Engineer: The target is the phosphocarrier protein HPr from Lachnospiraceae, and the binder is an antibody Fv.

Target sequence: MESVKICFDNADEVWKFVNTIRKFDGEYDLAMGSYTVDAKSILGVCALGTGKSLELKLINPKGEENQLLTALHEYMVKK

Starting design: VH: EVQLVQSGAEVKKPGSSVKVSCKASGGTSRRPAYSWVRQAPGQGLEWMGVIIPRAGITNYAQKFQGRVTITADESTSTAYMELSSLRSEDTAVYYCARLGDGQKAFGSWGQGTLVTVSS VL: NFMLTQPHSVSESPGKTVTISCTRSSGSISSGYVQWYQQRPGSAPTTVIYENDERPSGVPDRFSGSIDSSSNSASLTISGLKTEDEADYYCQSLDISSKVFVFGGGTKLTVL

The two are predicted to dock like this:
Amino acid sequence: MESVKICFDNADEVWKFVNTIRKFDGEYDLAMGSYTVDAKSILGVCALGTGKSLELKLINPKGEENQLLTALHEYMVKK
Amino acid sequence: EVQLVQSGAEVKKPGSSVKVSCKASGGTSRRPAYSWVRQAPGQGLEWMGVIIPRAGITNYAQKFQGRVTITADESTSTAYMELSSLRSEDTAVYYCARLGDGQKAFGSWGQGTLVTVSS
Amino acid sequence: NFMLTQPHSVSESPGKTVTISCTRSSGSISSGYVQWYQQRPGSAPTTVIYENDERPSGVPDRFSGSIDSSSNSASLTISGLKTEDEADYYCQSLDISSKVFVFGGGTKLTVL
């Protein structure tokens, strides 16, 4: 399963991330250790918090991987 | 679409507990989320709490913290709300709702369950 | 937490247009999506507007929603009023920071 690491600096970034990803048709999860939420869920993503490395899992990207990762570039962890 | 069917009306004495069920059928959400909302006679809608079972998320309105327990059984697609230490002011219609896309809105609503608390 | 304030009641004649306001007490109306629910007597609520201005399938286009940052409010507008629109209407938003759902107090719409 394809995945990338992301991080949010503040709550505003959480809000913007969810608003961005919900426009895509694919199925995506965010995980922090054993906690996994729907990446399109504002309640779920808020629960994971800020300042932590999170794993964005591309469960069923429906061929939109490149467009999605381009749109989410600012949240990606460089390493 | 999702249909939500709740358990029947109940009459309870003060100090007791009530547990209302909400069975979902239809729908294909990978991480269904359920919320409970009540409405006292002649009053507005009052949010009680939410559960997203597969995410391990449960959150309650402060007013009900310590008295309400929301649970779910994924194998039967059924959510439950239990309210303890009942008082007469807990007399209300209790609704379950399945959250819509993005989990910020109430999508499908159950038919409601009247709980009457009287001595 | 913030509060959502609605007028207690509004009335208007059939065929006319009514607007129901929903004012947020603190923080920006733009920071959470606003939903609108219709509740007829004896019935469960149903969604007429979600995400500020979207209509679920089956809701007529005479129902519309908007937000206004300058007044920090949301509005439900019903044009071409019909007697069947007589109901209670509730706005709702999510308080992201506390993860609670907030309902307005409700507005009774009378169609005279």

How does this design sit on the target?

Analyst: The prediction cannot place it with any certainty. All the structures and binding outcomes here are computed, with no measured affinities behind them. Numbering runs sequentially along each chain, and VH and VL mark the binder's heavy and light chains.

Engineer: The first round is VH K104D, in CDR-H3. What happens?

Analyst: Predicted binding is much stronger, and this becomes the current lead. The Fv now has a defined position, with VH Asp104 forming a salt bridge to target Arg22 and resting against target Ile42. Lysine would bring a positive charge toward that arginine, so the reversal plausibly turns repulsion into attraction.

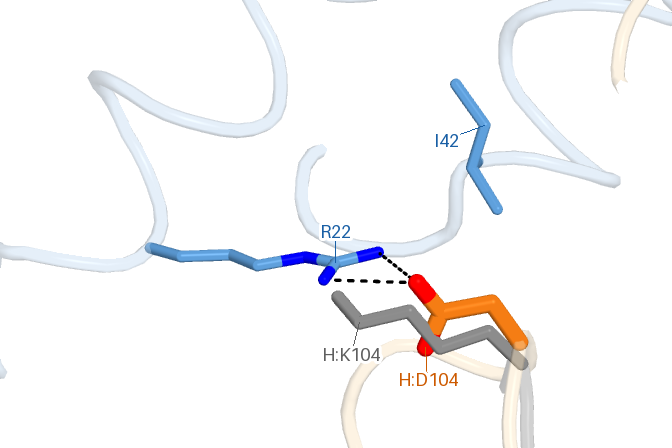
VH K104D beside target Arg22 and Ile42, with the old side chain in gray, the new one in orange and target residues in blue. Each close-up shows one of several predicted models, with close polar atoms joined by dashes; the text goes by what most predictions agree on, which may be fewer bonds.

Engineer: What about VH R30K + VL I96S, in CDR-H1 and CDR-L3?

Analyst: The pair makes predicted binding much weaker, and the Fv can no longer be placed reliably. In the current lead, VH Arg30 forms salt bridges with target Glu27, Asp29 and Asp38, while VL Ile96 lies against target Trp15, Ile42 and Cys46. Lysine may span those acids less well, and serine offers little nonpolar surface, but their effects cannot be separated here.

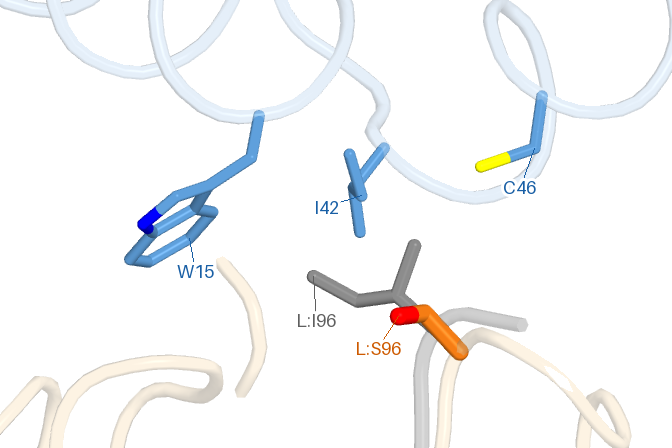
VL I96S with target Trp15, Ile42 and Cys46, the variant overlaid on the earlier design's pose.

Engineer: How does VL G32Y + Y33E, in CDR-L1, fare?

Analyst: It is predicted to bind much more weakly. VL Tyr33 leans on target Trp15 and hydrogen-bonds to target Asn19. Glutamate keeps the Trp15 contact and pairs with target Arg22, but loses the Asn19 bond, and several VH contacts shift. VL position 32 only grazes Trp15 either way. A new salt bridge does not guarantee a gain.

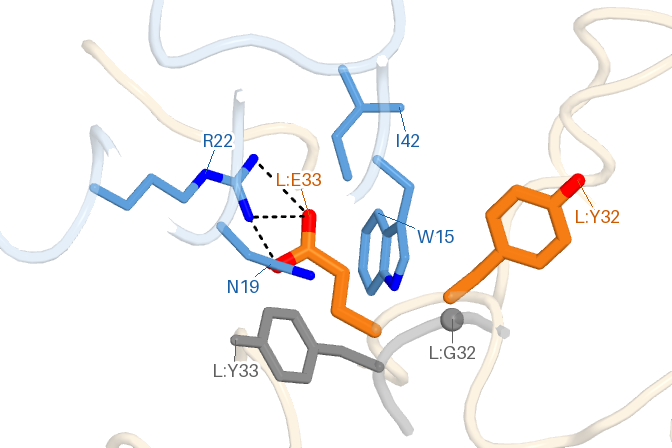
VL G32Y + Y33E near target Trp15, Asn19, Arg22 and Ile42.

Engineer: And VH L99W, in CDR-H3?

Analyst: Predicted binding is much weaker. VH Leu99 only brushes target Leu43, yet with tryptophan there the model finds no dependable placement. The large ring may crowd the interface or distort the loop that carries VH Asp104.

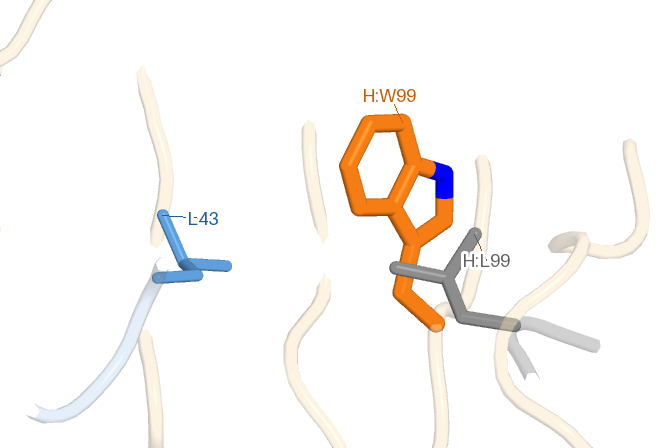
VH L99W next to target Leu43.

Engineer: What does VL Y33W + I96V do?

Analyst: It weakens predicted binding sharply. VL Trp33 spreads over target Trp15, Val18, Asn19 and Arg22, but lacks tyrosine's hydrogen bond to Asn19. The shorter VL Val96 keeps target Ile42 and gives up Trp15 and Cys46. Elsewhere, VL Leu94 leaves target Leu43, and the VH Ala55 backbone loses its bond to target Tyr35. Either replacement could be responsible.

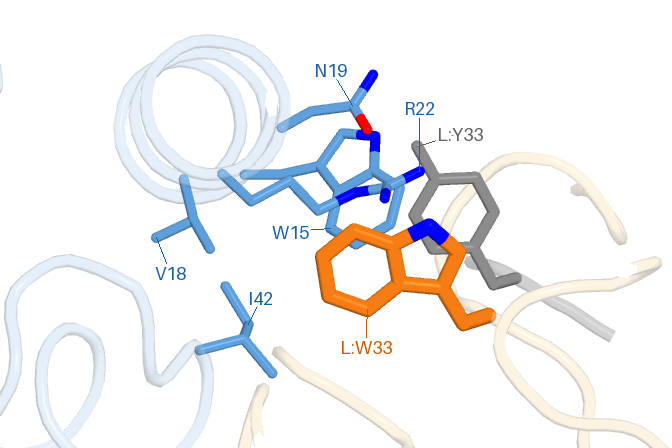
VL Y33W among target Trp15, Val18, Asn19, Arg22 and Ile42.

Engineer: How about VH Q103G + VL I96S?

Analyst: Binding comes out weaker in the prediction. In CDR-H3, VH Gln103 hydrogen-bonds to target Ser41, whereas glycine merely skims that region. VL Ser96 retains only target Ile42 among isoleucine's partners. Both replacements remove contact, and both may contribute.

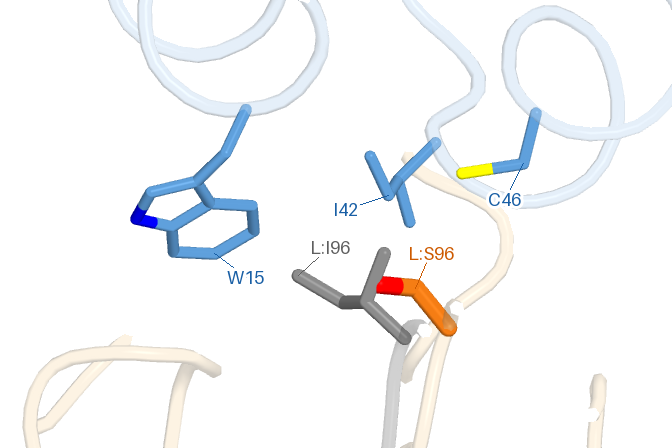
VL I96S facing target Trp15, Ile42 and Cys46.

Engineer: Next is VH R31H, in CDR-H1. What is the result?

Analyst: Predicted binding is essentially unchanged, so the current lead stays. VH Arg31 forms a salt bridge with target Asp29 and touches Thr36 and Val37. Histidine keeps those neighbours, hydrogen-bonding to Asp29 and the target backbone at Thr36 and Asp38. However, bonds from VH Ala55, Gly102 and Gln103 to target Tyr35, Ile42 and Ser41, respectively, disappear, so gains and losses may cancel.

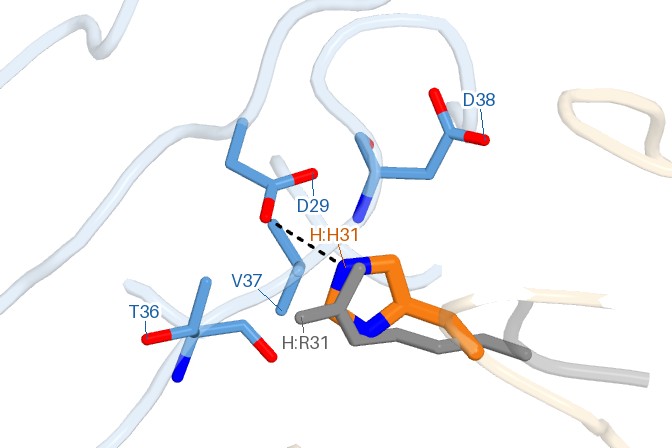
VH R31H with target Asp29, Thr36, Val37 and Asp38.

Engineer: What comes of VH Q103L + VL G32V?

Analyst: Much weaker predicted binding. Leucine cannot make glutamine's side-chain hydrogen bond to target Ser41 and only glances off target Arg22. VL Val32, like glycine, hardly reaches target Trp15, and the VH Ala55 bond to target Tyr35 goes. The contacts do not fully explain so large a drop.

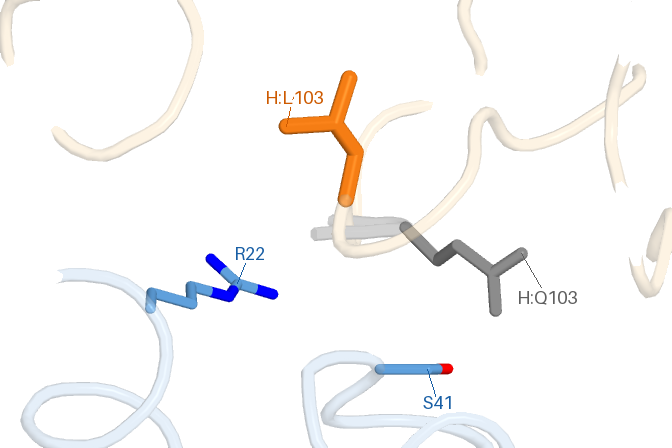
VH Q103L near target Arg22 and Ser41.

Engineer: And VH R30L + R31Y?

Analyst: Predicted binding weakens greatly, and the Fv sits differently. The salt bridges from both arginines to the target's acids are gone. VH Leu30 just brushes target Tyr35, and VH Tyr31 lands on target Ala47. This suggests that positive charge in CDR-H1 helps orient the binder.

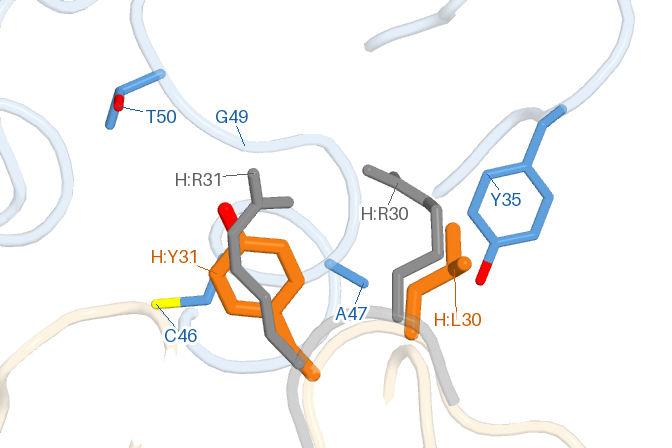
VH R30L + R31Y with target Tyr35, Cys46 and Ala47, the old binder overlaid on the new pose.

Engineer: At the same positions, what does VH R30K + R31F give?

Analyst: Weaker predicted binding than the current lead. VH Lys30 pairs with target Glu27 and Asp29 but misses Asp38. VH Phe31 covers target Asp29 and Thr36 through Asp38 without a salt bridge, and hydrogen bonds from VH Ala55, Gly102 and Gln103 are lost. Keeping a positive charge may be why this costs less than the previous pair.

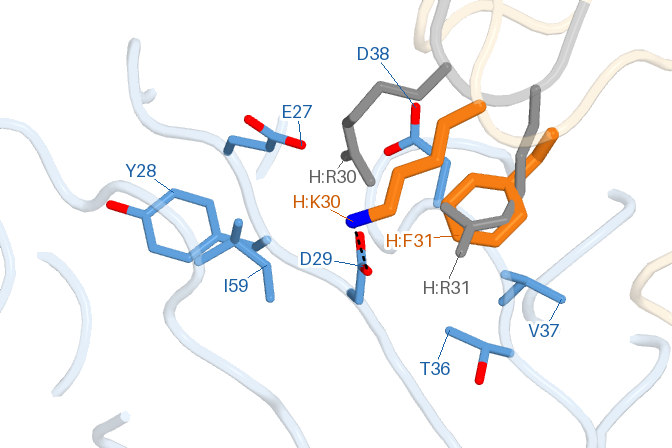
VH R30K + R31F beside target Glu27, Asp29, Thr36, Val37 and Asp38.

Engineer: How does VL F101I, in CDR-L3, turn out?

Analyst: This replacement alone makes predicted binding much weaker. VL Phe101 presses on target Leu43, while isoleucine has no consistent target contact. Hydrogen bonds also rearrange, with VH Asp104 taking over target Ser41 from VH Gln103. Being hydrophobic seems insufficient here without the reach of a ring.

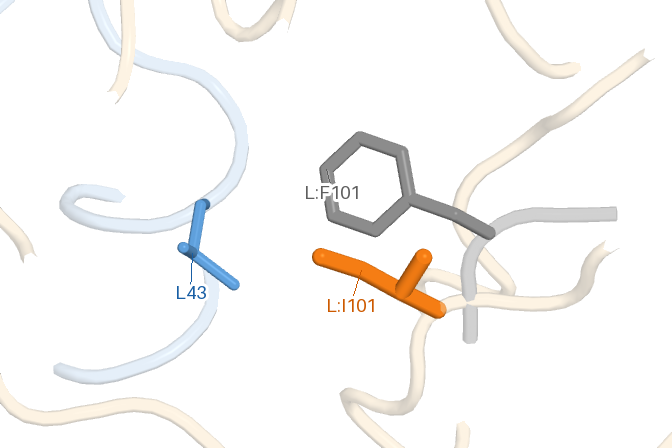
VL F101I beside target Leu43.

Engineer: What about VH R54S + I57F, in CDR-H2?

Analyst: Predicted binding is stronger, and both replacements join VH K104D in the current lead. VH Arg54 has no stable partner, whereas serine hydrogen-bonds to the backbone of target Thr36 through both its backbone and its side chain. VH Phe57 keeps isoleucine's contact with target Ala47 and adds Leu43. Other hydrogen bonds are traded, with gains at target Asp38 and losses at Tyr35 and Ile42. A closer fit to the strand and wider nonpolar coverage could each help, but neither replacement is tested alone.

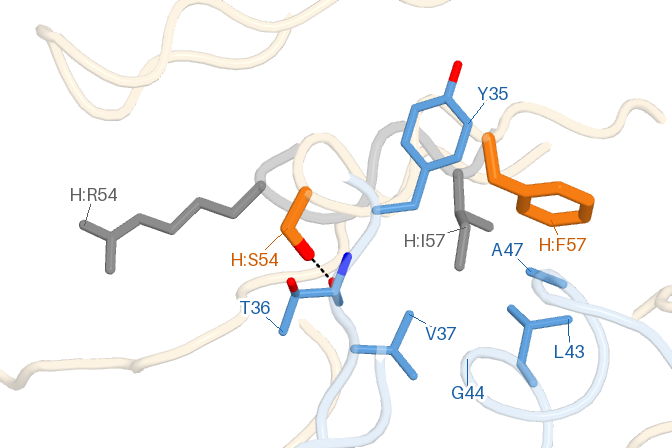
VH R54S + I57F with target Tyr35, Thr36, Leu43 and Ala47.

Engineer: On that background, what does VH R31H + VL E51D do?

Analyst: It strengthens predicted binding, and the pair is carried into the current lead. VH His31 exchanges arginine's salt bridge to target Asp29 for a hydrogen bond and adds another to the backbone of target Thr36. In CDR-L2, VL Asp51 keeps glutamate's salt bridge to target Arg22 with a shorter, less flexible side chain. VH R31H alone is neutral in the earlier round, but the background has changed, so VL E51D cannot simply take the credit.

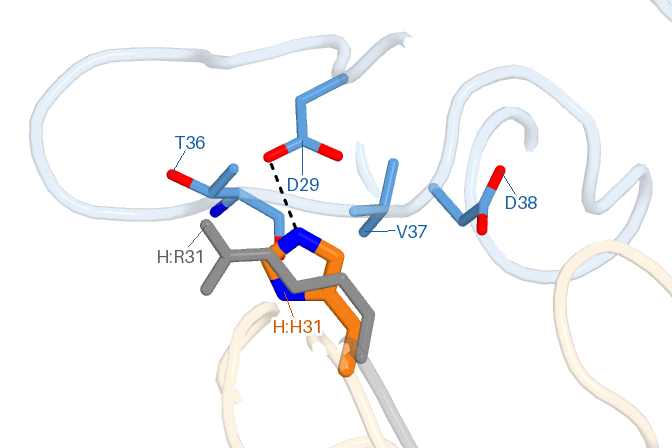
VH R31H against target Asp29, Thr36, Val37 and Asp38.

Engineer: And VL I96M + K99S, both in CDR-L3?

Analyst: Predicted binding stays about level, and neither is kept. VL Ile96 now touches target Trp15 and Ile42, and methionine extends that to Ala11, Val14 and Cys46. Meanwhile, serine largely gives up the packing of VL Lys99 against target Leu43 and Cys46. One change may offset the other.

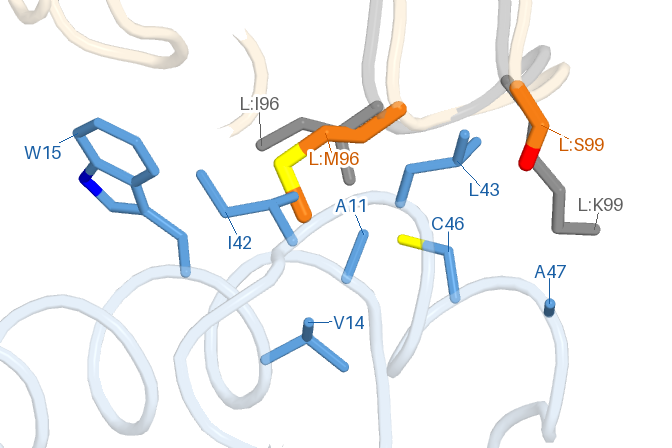
VL I96M + K99S among target Ala11, Val14, Trp15, Ile42, Leu43 and Cys46.

Engineer: What happens with VH R30V + S54I?

Analyst: The variant is predicted to bind much more weakly, in a different orientation. Valine makes no lasting contact where VH Arg30 engages the target's acids and the Tyr28 backbone. VH Ile54 meets target Ala47 in place of serine's bonds to Thr36. Nonpolar side chains appear poorly suited to this polar surface, though their separate costs are unknown.

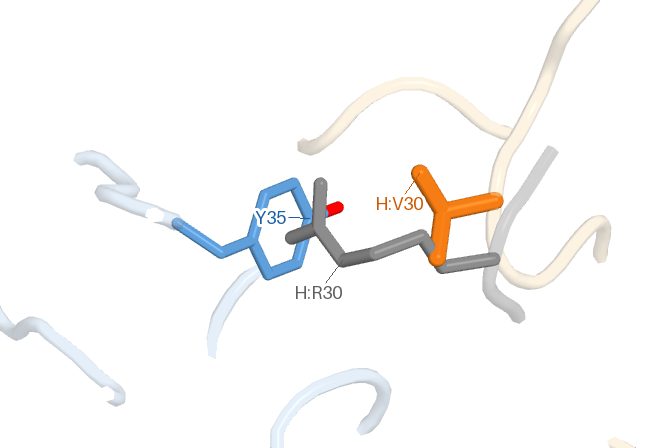
VH R30V and target Tyr35, with the old binder superimposed on the new pose.

Engineer: How does VH G56E + VL F101Y compare?

Analyst: There is no clear change in predicted binding, so the current lead stands. In CDR-H2, VH Glu56 rests on target Tyr35, which glycine scarcely reaches. VL Tyr101 preserves phenylalanine's contact with target Leu43, although VL Lys99 loses its own. Set beside the isoleucine result, this fits a preference for an aromatic ring at VL position 101.

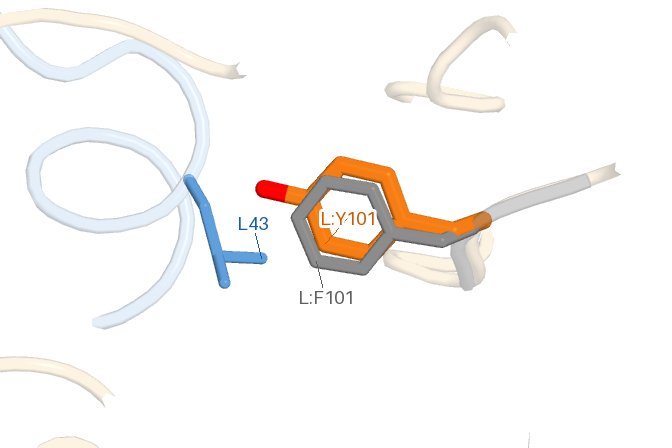
VL F101Y next to target Leu43.

Engineer: What about VH V50F + VL D51K?

Analyst: Predicted binding is far weaker, and the Fv settles in another position. In CDR-H2, VH Val50 touches target Leu43, while phenylalanine meets both Leu43 and Trp15. VL Lys51 pairs with target Asp38 instead of aspartate's partner, Arg22. Added bulk, repulsion from Arg22 or both could drive the move.

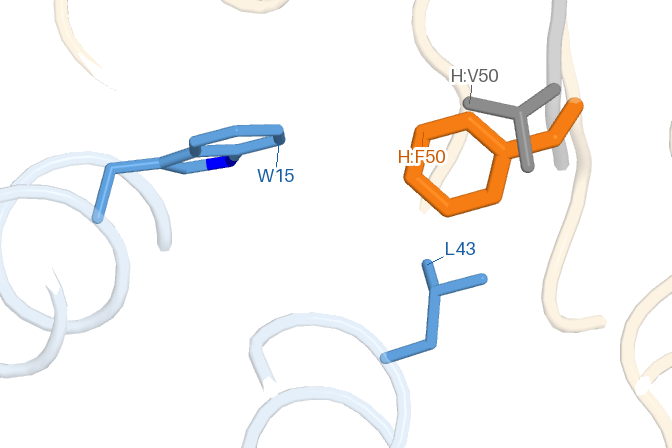
VH V50F with target Trp15 and Leu43, the old binder superimposed on the new pose.

Engineer: Which design is best overall?

Analyst: The one carrying VH R31H + R54S + I57F + K104D + VL E51D. Its predicted binding is much stronger than the starting design's, and its interface is modelled with confidence.

Final design: VH: EVQLVQSGAEVKKPGSSVKVSCKASGGTSRHPAYSWVRQAPGQGLEWMGVIIPSAGFTNYAQKFQGRVTITADESTSTAYMELSSLRSEDTAVYYCARLGDGQDAFGSWGQGTLVTVSS VL: NFMLTQPHSVSESPGKTVTISCTRSSGSISSGYVQWYQQRPGSAPTTVIYDNDERPSGVPDRFSGSIDSSSNSASLTISGLKTEDEADYYCQSLDISSKVFVFGGGTKLTVL

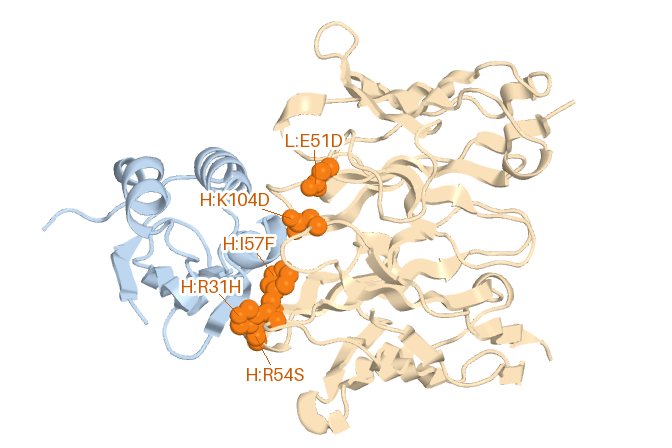
The whole final complex, with the target in pale blue, the binder in pale orange and side chains that differ from the start as orange spheres.

Engineer: What does this target want from a binder?

Analyst: The predictions favor matching charges on either side of a hydrophobic patch. Target Arg22 takes acidic partners at VH 104 and VL 51, with the clearest evidence for VH Asp104, which also bonds to target Ser41 and the backbone of Ile42 and Leu43. Target Glu27, Asp29 and Asp38 are best served by VH Arg30, while the polar VH His31 and Ser54 hydrogen-bond to the strand at target Thr36.

Around target Ile42 and Leu43, the predictions favor nonpolar cover from VH Val50, Ile52 and Phe57 and VL Leu94 and Ile96, plus an aromatic ring at VL 101. VL Tyr33 suits the neighbouring helix by combining packing against target Trp15 with a hydrogen bond to Asn19.

They disfavor lysine facing target Arg22, tryptophan at VH 99 and isoleucine at VL 101. Variants that replace VH Arg30, VH Gln103 or VL Tyr33, shrink VL Ile96, or enlarge VH Val50 or VL Gly32 also have weaker predicted binding, although that evidence comes from paired replacements.